User: The target is the mycothiol maleylpyruvate isomerase N-terminal domain, from bacteria.

Target sequence: MNKAELLKRLAENRDQLNVLLEGVPEEELIKPGAYGEWSVKDVLEHISRWESELIKVLYQAAQGAEPESEVFNPEYLKVNDVWFQESKDRPLERVMDDFQSARKQLIRRMTDFPEKQLTTPGVYPWMKKHALIVLLKDIALEHEEEHLEGLKTWRAALKS

Starting binder: MDELLKELKEIIDAHPKGEPPGKFMLDLFKSMDEEEKKKTLKEMKEALKRYEEYMKKRKEKKNQ

Computed backbone of the complex, before any changes:
């Protein structure tokens, strides 16, 4: 996978997610139960929080620093719940704005990141033998894809 | 070697899918030597125990 392929798949998947949510009443987007305890709003916040971590990693890597990010935290399940508890009362409008803004900023950082440094294995010791793009594939692309598939199921059940 | 990967995968799969960075941890694990794999497994087991204790306490507080 190269940068152009990753950017294309991110855009395609985000378009599907945005279309999926079009026309859904706010009360359905904030109602718990779309994903366990979480509402759709909570899923969007969760995705945005992890994208914000990736933005930090890309920024710090570009500065030549070892990143400080929850993406390396073995306690990520606890991090997810702590973030949910912190954010569950955030207004939908704020969460939706952050959802669009986080993706926009991530795309900017990826676009500006040099291709060789993103796709060459072993450039960053904290990525072990993997290229930095593997982190983006796992946490941005595939993570959102799994939630998108779950949200499709939720949306279908909502219409019936 | 396959045993260590299987064990880590069981830890990650014990909780809801779509939770990052579980898959990322699996990908990093595959490139580790055996000694680092054992250390990582120990960390992940301890993290799971702490998560389960945290969730138990959170649910108890919700019921007060």
């Amino acid at each position: 996978m190269n940068k152009a392929e990753l950017l294309k798949r991110l855009a395609e998947n985000r378009d599907q997610l945005n279309v999926l949510l079009e026309g859904v009443p706010e009360e359905e987007l904030i109602k718990p139960g779309a994903y366990g305890e979480w509402s759709v709003k909570d899923v969007l916040e969760h995705i945005s929080r992890w994208e914000s971590e990736l933005i930090k990693v890309l920024y710090q890597a570009a500065q030549g620093a070892e990143p400080e990010s929850e993406v390396f935290n073995p306690e990520y399940l606890k991090v997810n719940d702590v973030w949910f508890q912190e954010s569950k009362d955030r207004p939908l409008e704020r969460v939706m704005d952050d959802f669009q803004s986080a993706r926009k900023q991530l795309i900017r950082r990826m676009t500006d990141f040099p291709e060789k440094q993103l796709t060459t294995p072993g450039v960053y010791p904290w990525m072990k033998k993997h290229a930095l793009i593997v982190l983006l594939k796992d946490i941005a692309l595939e993570h959102e894809e799994e939630h998108l598939e779950g949200l499709k199921t939720w949306r279908a059940a909502l219409k019936s | 070697m396959d045993e260590l990967l299987k064990e880590l995968k069981e830890i990650i799969d014990a909780h809801p899918k779509g939770e990052p960075p579980g898959k990322f941890m699996l990908d990093l694990f595959k490139s580790m030597d055996e000694e680092e794999k054992k250390k990582t497994l120990k960390e992940m087991k301890e993290a799971l125990k702490r998560y389960e204790e945290y969730m138990k306490k959170r649910k108890e507080k919700k019921n007060q």

Model: All structures and binding outcomes here are computed, not measured in experiments.

User: What does Pro20Ser do in the binder's loop?

Model: It is predicted to stabilize the complex, so this variant becomes the reference. Proline touches the target's His46, Trp50 and His143. Serine loses His46 but adds a backbone hydrogen bond to target Asn80. Releasing proline's ring constraint may let the loop settle into that bond.

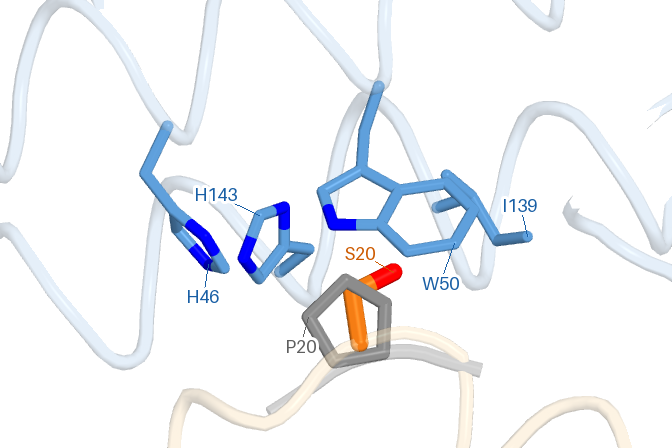
Pro20Ser near target His46, Trp50, Ile139 and His143, with the old side chain gray, the new one orange and target residues blue. These views use one predicted model apiece and draw its polar contacts as dashes; the text goes by what most predictions agree on, which may be fewer bonds.

User: What about Asp27His in helix 2?

Model: Predicted affinity is essentially unchanged, and Asp27 stays. Histidine keeps the backbone hydrogen bond to target His130, touches Val134, and replaces a like-charge approach to Asp138 with a hydrogen bond. The contacts don't explain why this brings no gain.

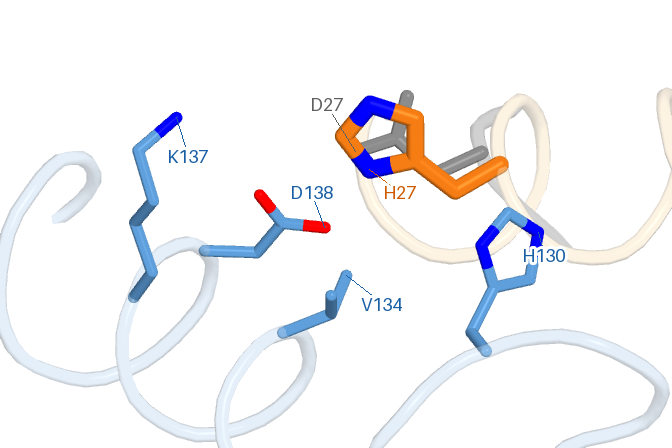
Asp27His beside target His130, Val134, Lys137 and Asp138.

User: And Arg50His, in helix 3?

Model: This variant is a poorer predicted binder. Arginine forms a salt bridge with target Glu75, whereas the shorter, mostly neutral histidine makes a hydrogen bond. The charge pairing probably matters, though binder Pro16 also loses contact with target Tyr35.

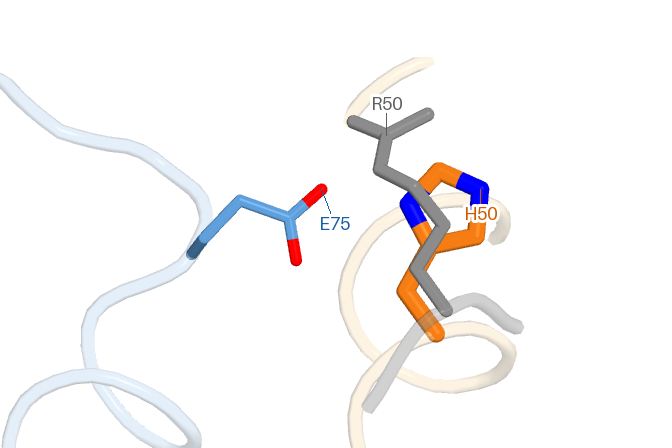
Arg50His beside target Glu75.

User: How does Leu28Phe fare in helix 2?

Model: It is predicted to bind worse. Leucine rests against the target's Met127 and Lys128, and phenylalanine reaches Trp126 as well. However, binder Ser31 loses contact with target Lys129, so the larger ring may disturb the helix's fit.

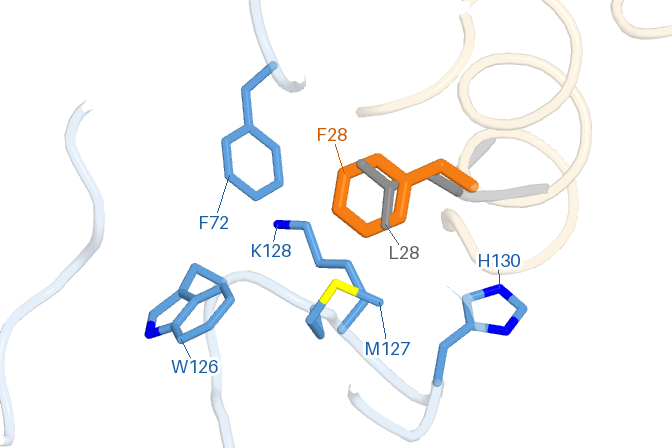
Leu28Phe among target Phe72, Trp126, Met127, Lys128 and His130.

User: What happens with Glu36Thr in helix 3?

Model: The mutation is computed to be unfavorable. Glutamate forms a salt bridge with target Lys128, while the short, uncharged threonine finds no lasting partner. That is the likely cost, although the binder's loop also loses contacts with target His46 and Ile139.

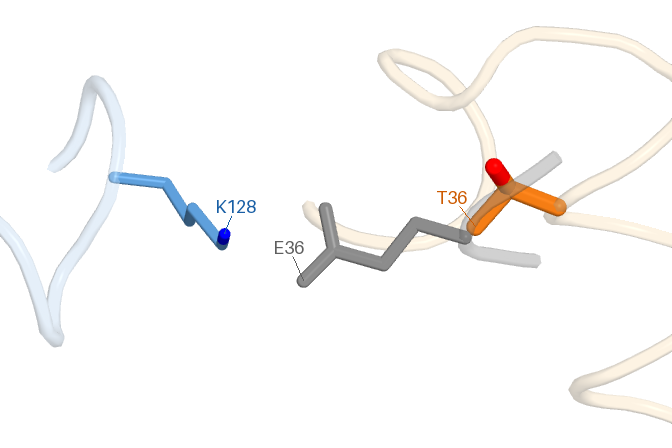
Glu36Thr near target Lys128.

User: And Tyr54Leu, further along that helix?

Model: Predicted affinity is lower. Tyrosine lies against the target's Lys78, Asp81 and Val82 and hydrogen-bonds to Asp81. Leucine retains only Lys78, suggesting that this site needs the ring's reach, its hydroxyl, or both.

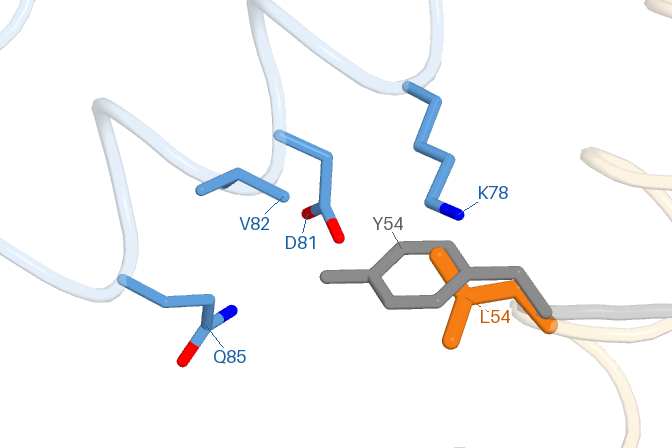
Tyr54Leu beside target Lys78, Asp81, Val82 and Gln85.

User: What does Arg58Tyr do, a turn later?

Model: It is predicted to destabilize the complex. Arginine forms salt bridges with the target's Glu37 and Asp81 and touches Gln85. Tyrosine keeps only the Gln85 contact. A bulky, neutral ring may suit this acidic patch poorly, with nothing nearby making up for the lost charge.

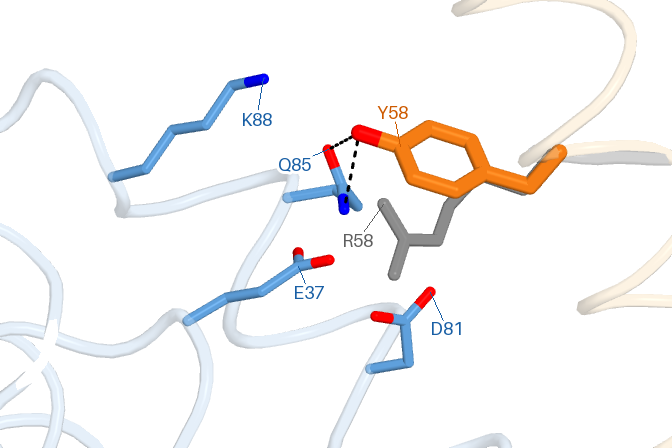
Arg58Tyr near target Glu37, Asp81, Gln85 and Lys88.

User: How about Pro21Tyr in the loop?

Model: The variant is predicted to bind worse. Proline nestles among the target's Trp50, Val71, Tyr76 and Ile139. Tyrosine leaves Trp50 and Ile139 to lie along Val71 through Pro74 and Tyr76, hydrogen-bonding to the Asn73 backbone. Binder Gly18 meanwhile loses backbone hydrogen bonds to target His46 and His143, so the ring may displace the loop.

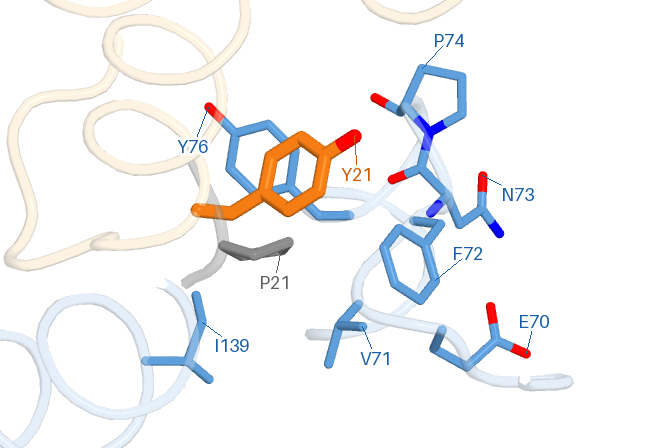
Pro21Tyr beside target Glu70 through Pro74, Tyr76 and Ile139.

User: What about Met55Leu in helix 3?

Model: Predicted binding is about the same, so the reference stands. Methionine leans against target Asp81, which leucine only grazes. This meeting of a nonpolar side chain and a charged one seems to contribute little.

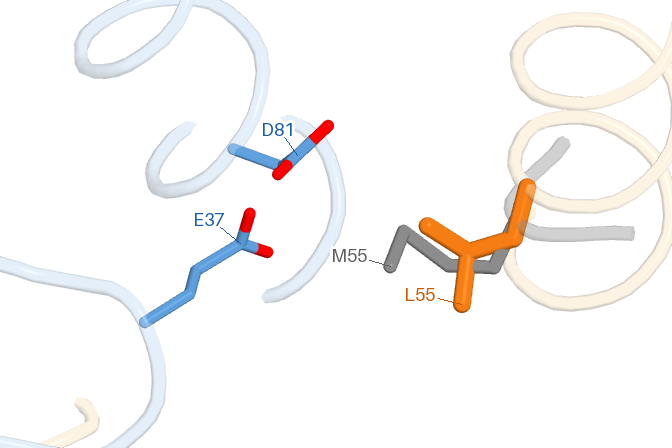
Met55Leu near target Glu37 and Asp81.

User: And Tyr51Leu, on the same helix?

Model: It is computed to be unfavorable. Both side chains touch the target's Leu77 and Lys78, so the contacts offer no clear explanation. The broader aromatic ring may cover them better.

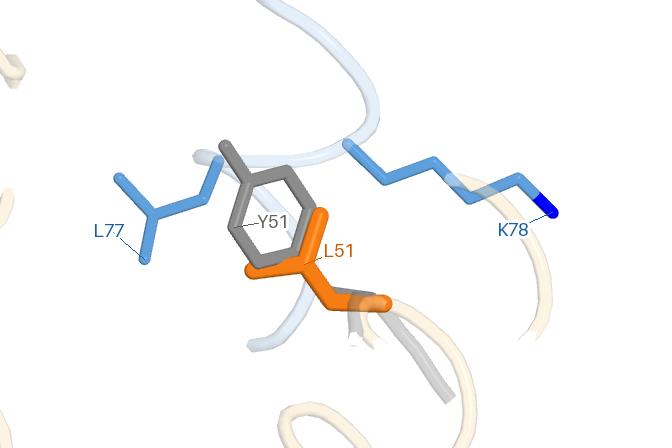
Tyr51Leu against target Leu77 and Lys78.

User: What does His15Gln do in the loop?

Model: Predicted affinity is higher, and this variant, still carrying Ser20, becomes the reference. Histidine touches only target Leu77. Glutamine keeps that contact and also rests against Tyr76 and hydrogen-bonds to it, plausibly because its flexible side chain can position the amide well. Binder Phe24 also gains contact with target Val71.

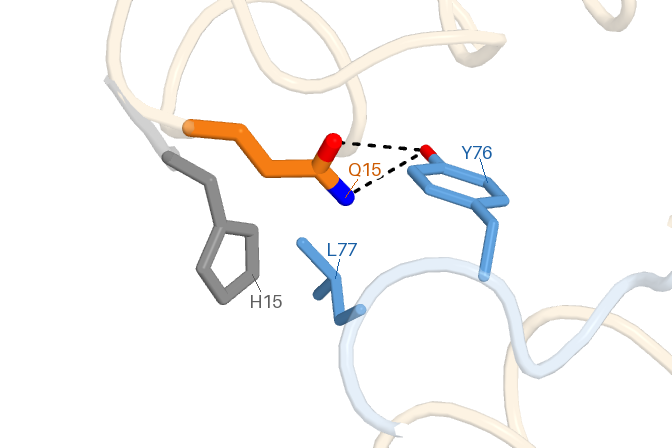
His15Gln beside target Tyr76 and Leu77.

User: How does Lys23Arg fare in helix 2?

Model: It is computed to be roughly neutral and is not kept. Lysine forms salt bridges with the target's Asp138 and Glu142, but sits near the like-charged Lys137. Arginine pairs with Glu142 and Glu146 instead. Either positive side chain appears to serve this acidic stretch.

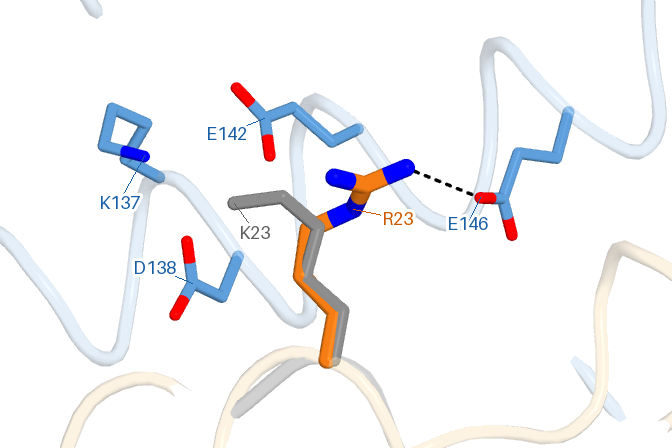
Lys23Arg near target Lys137, Asp138, Glu142 and Glu146.

User: And Ser31Tyr, in the same helix?

Model: Predicted affinity barely moves, so Ser31 stays. Serine touches target Lys129 and hydrogen-bonds to His130. Tyrosine lies against both without that bond, perhaps making up for it with added surface.

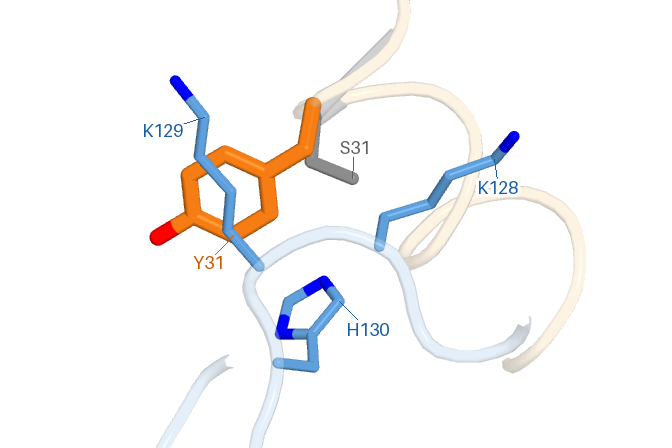
Ser31Tyr beside target Lys128, Lys129 and His130.

User: What happens with Leu28Glu?

Model: It is predicted to destabilize the complex greatly. In the current reference, leucine sits against the target's Phe72 and Met127. Glutamate leaves both and touches Lys128, while binder Ser20 loses its contacts with target Trp50, Asn80 and His143. A charge probably fits this hydrophobic patch badly, and given the phenylalanine result, shape seems to matter too.

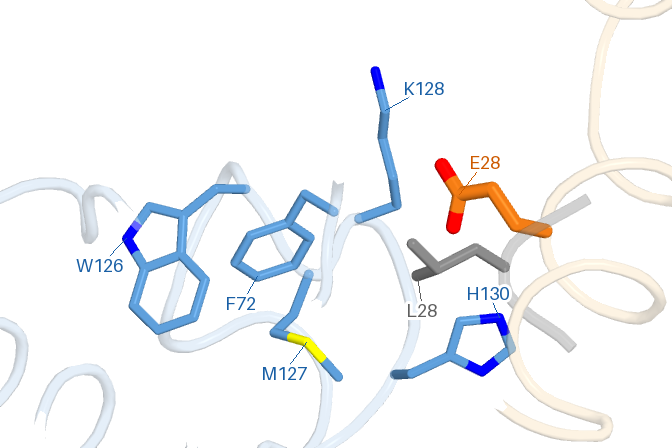
Leu28Glu among target Phe72, Trp126, Met127, Lys128 and His130.

User: What about Arg58Gln?

Model: Predicted binding is comparable, and Arg58 is retained. Glutamine loses the salt bridges to target Glu37 and Asp81 and only brushes Asp81 and Gln85, but binder Lys62 now pairs with Glu37. That substitute, not seen with tyrosine, may explain the different outcomes. Arginine itself does not appear essential.

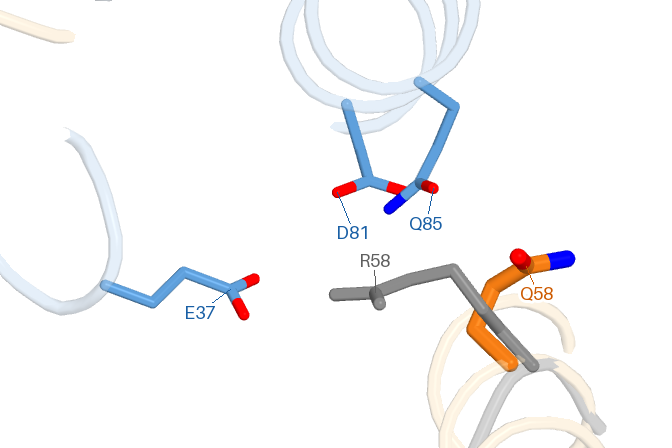
Arg58Gln near target Glu37, Asp81 and Gln85.

User: And Gln15Lys?

Model: This variant is a poorer predicted binder. Lysine keeps target Leu77 but loses glutamine's contact and hydrogen bond with Tyr76, which binder Met44 also stops touching. Since histidine misses Tyr76 as well, engaging it is probably glutamine's advantage.

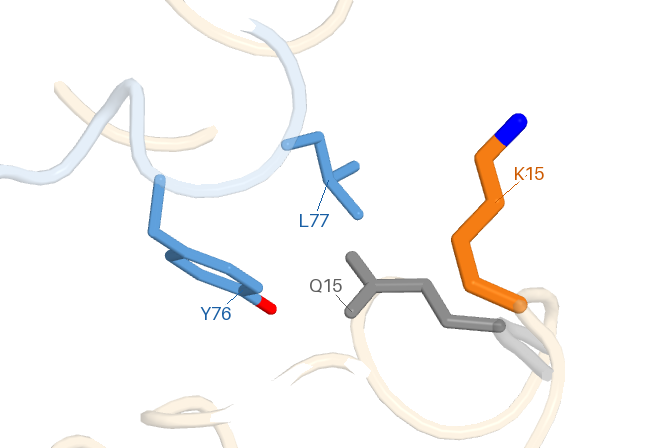
Gln15Lys beside target Tyr76 and Leu77.

User: What does Gly18Ile do in the loop?

Model: Predicted affinity is far lower. Glycine's backbone hydrogen-bonds to the target's His46, His143, Glu146 and His147. Isoleucine touches Tyr35 and His147 but loses the bonds to His46 and Glu146. Binder Lys17 also loses its backbone bond to target Tyr35, and Ser20 leaves target Trp50. The branched side chain probably prevents the close approach or backbone shape that glycine allows.

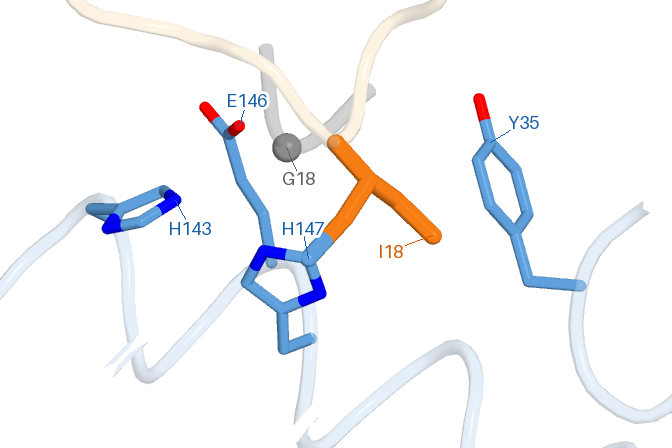
Gly18Ile among target Tyr35, His143, Glu146 and His147.

User: How about Met32Tyr, in the loop after helix 2?

Model: The complex is predicted to be about as stable, so the mutation is not kept. Methionine scarcely reaches target Lys128, while tyrosine rests against it. Added contact with a flexible lysine may be worth little.

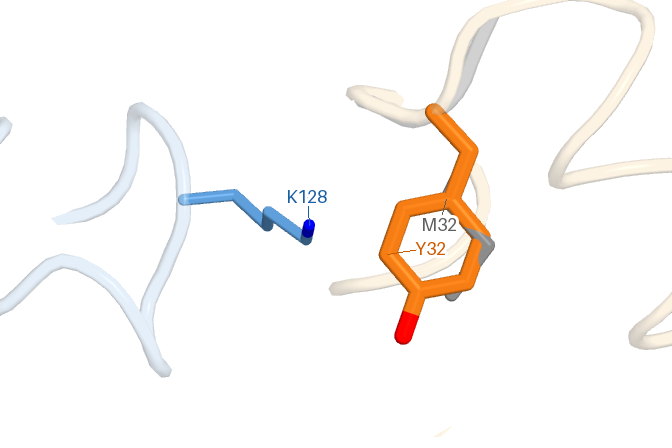
Met32Tyr near target Lys128.

User: Which design is best overall?

Model: The variant combining Pro20Ser and His15Gln. It is predicted to bind far better than the starting design, and its interface is modelled with confidence.

Final binder: MDELLKELKEIIDAQPKGESPGKFMLDLFKSMDEEEKKKTLKEMKEALKRYEEYMKKRKEKKNQ

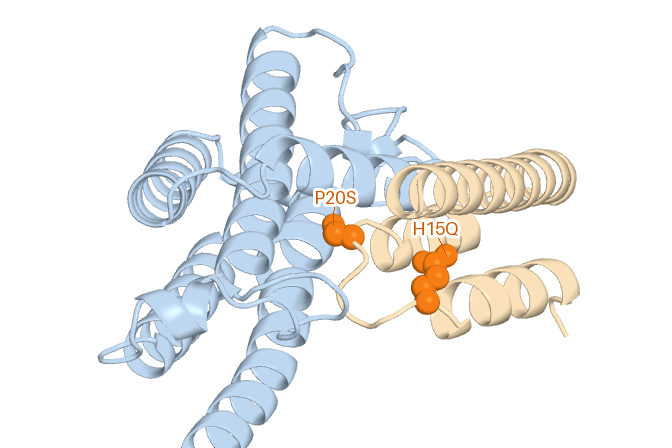
The final complex, with the target pale blue, the binder pale orange and the side chains that differ from the start as orange spheres.

User: What does this target want from a binder?

Model: The predictions favor a closely fitting loop. Glycine at binder position 18 lets the backbone bond to the target's histidines and Glu146. Serine at 20 allows a backbone bond to target Asn80, compact proline at 21 fits beside target Trp50, and glutamine at 15 engages target Tyr76.

In helix 2, they favor leucine at 28 against target Phe72 and Met127. Binder Phe24 sits in the same hydrophobic patch and Lys23 meets the nearby acidic residues, but Phe24 is untested and position 23 is tested only with another positive side chain. In helix 3, they favor tyrosines at 51 and 54 along the target's Leu77 to Val82 stretch, glutamate at 36 for target Lys128, and arginine at 50 for target Glu75. Position 58 accepts arginine or glutamine, and positions 27, 31, 32 and 55 tolerate the substitutions tried.

Above all, the predictions argue against a bulky side chain at 18 or a negative charge at 28. They also disfavor large rings at 21, 28 and 58, lysine at 15, leucine in place of either helix 3 tyrosine at the interface, and loss of the charge pairs at 36 and 50.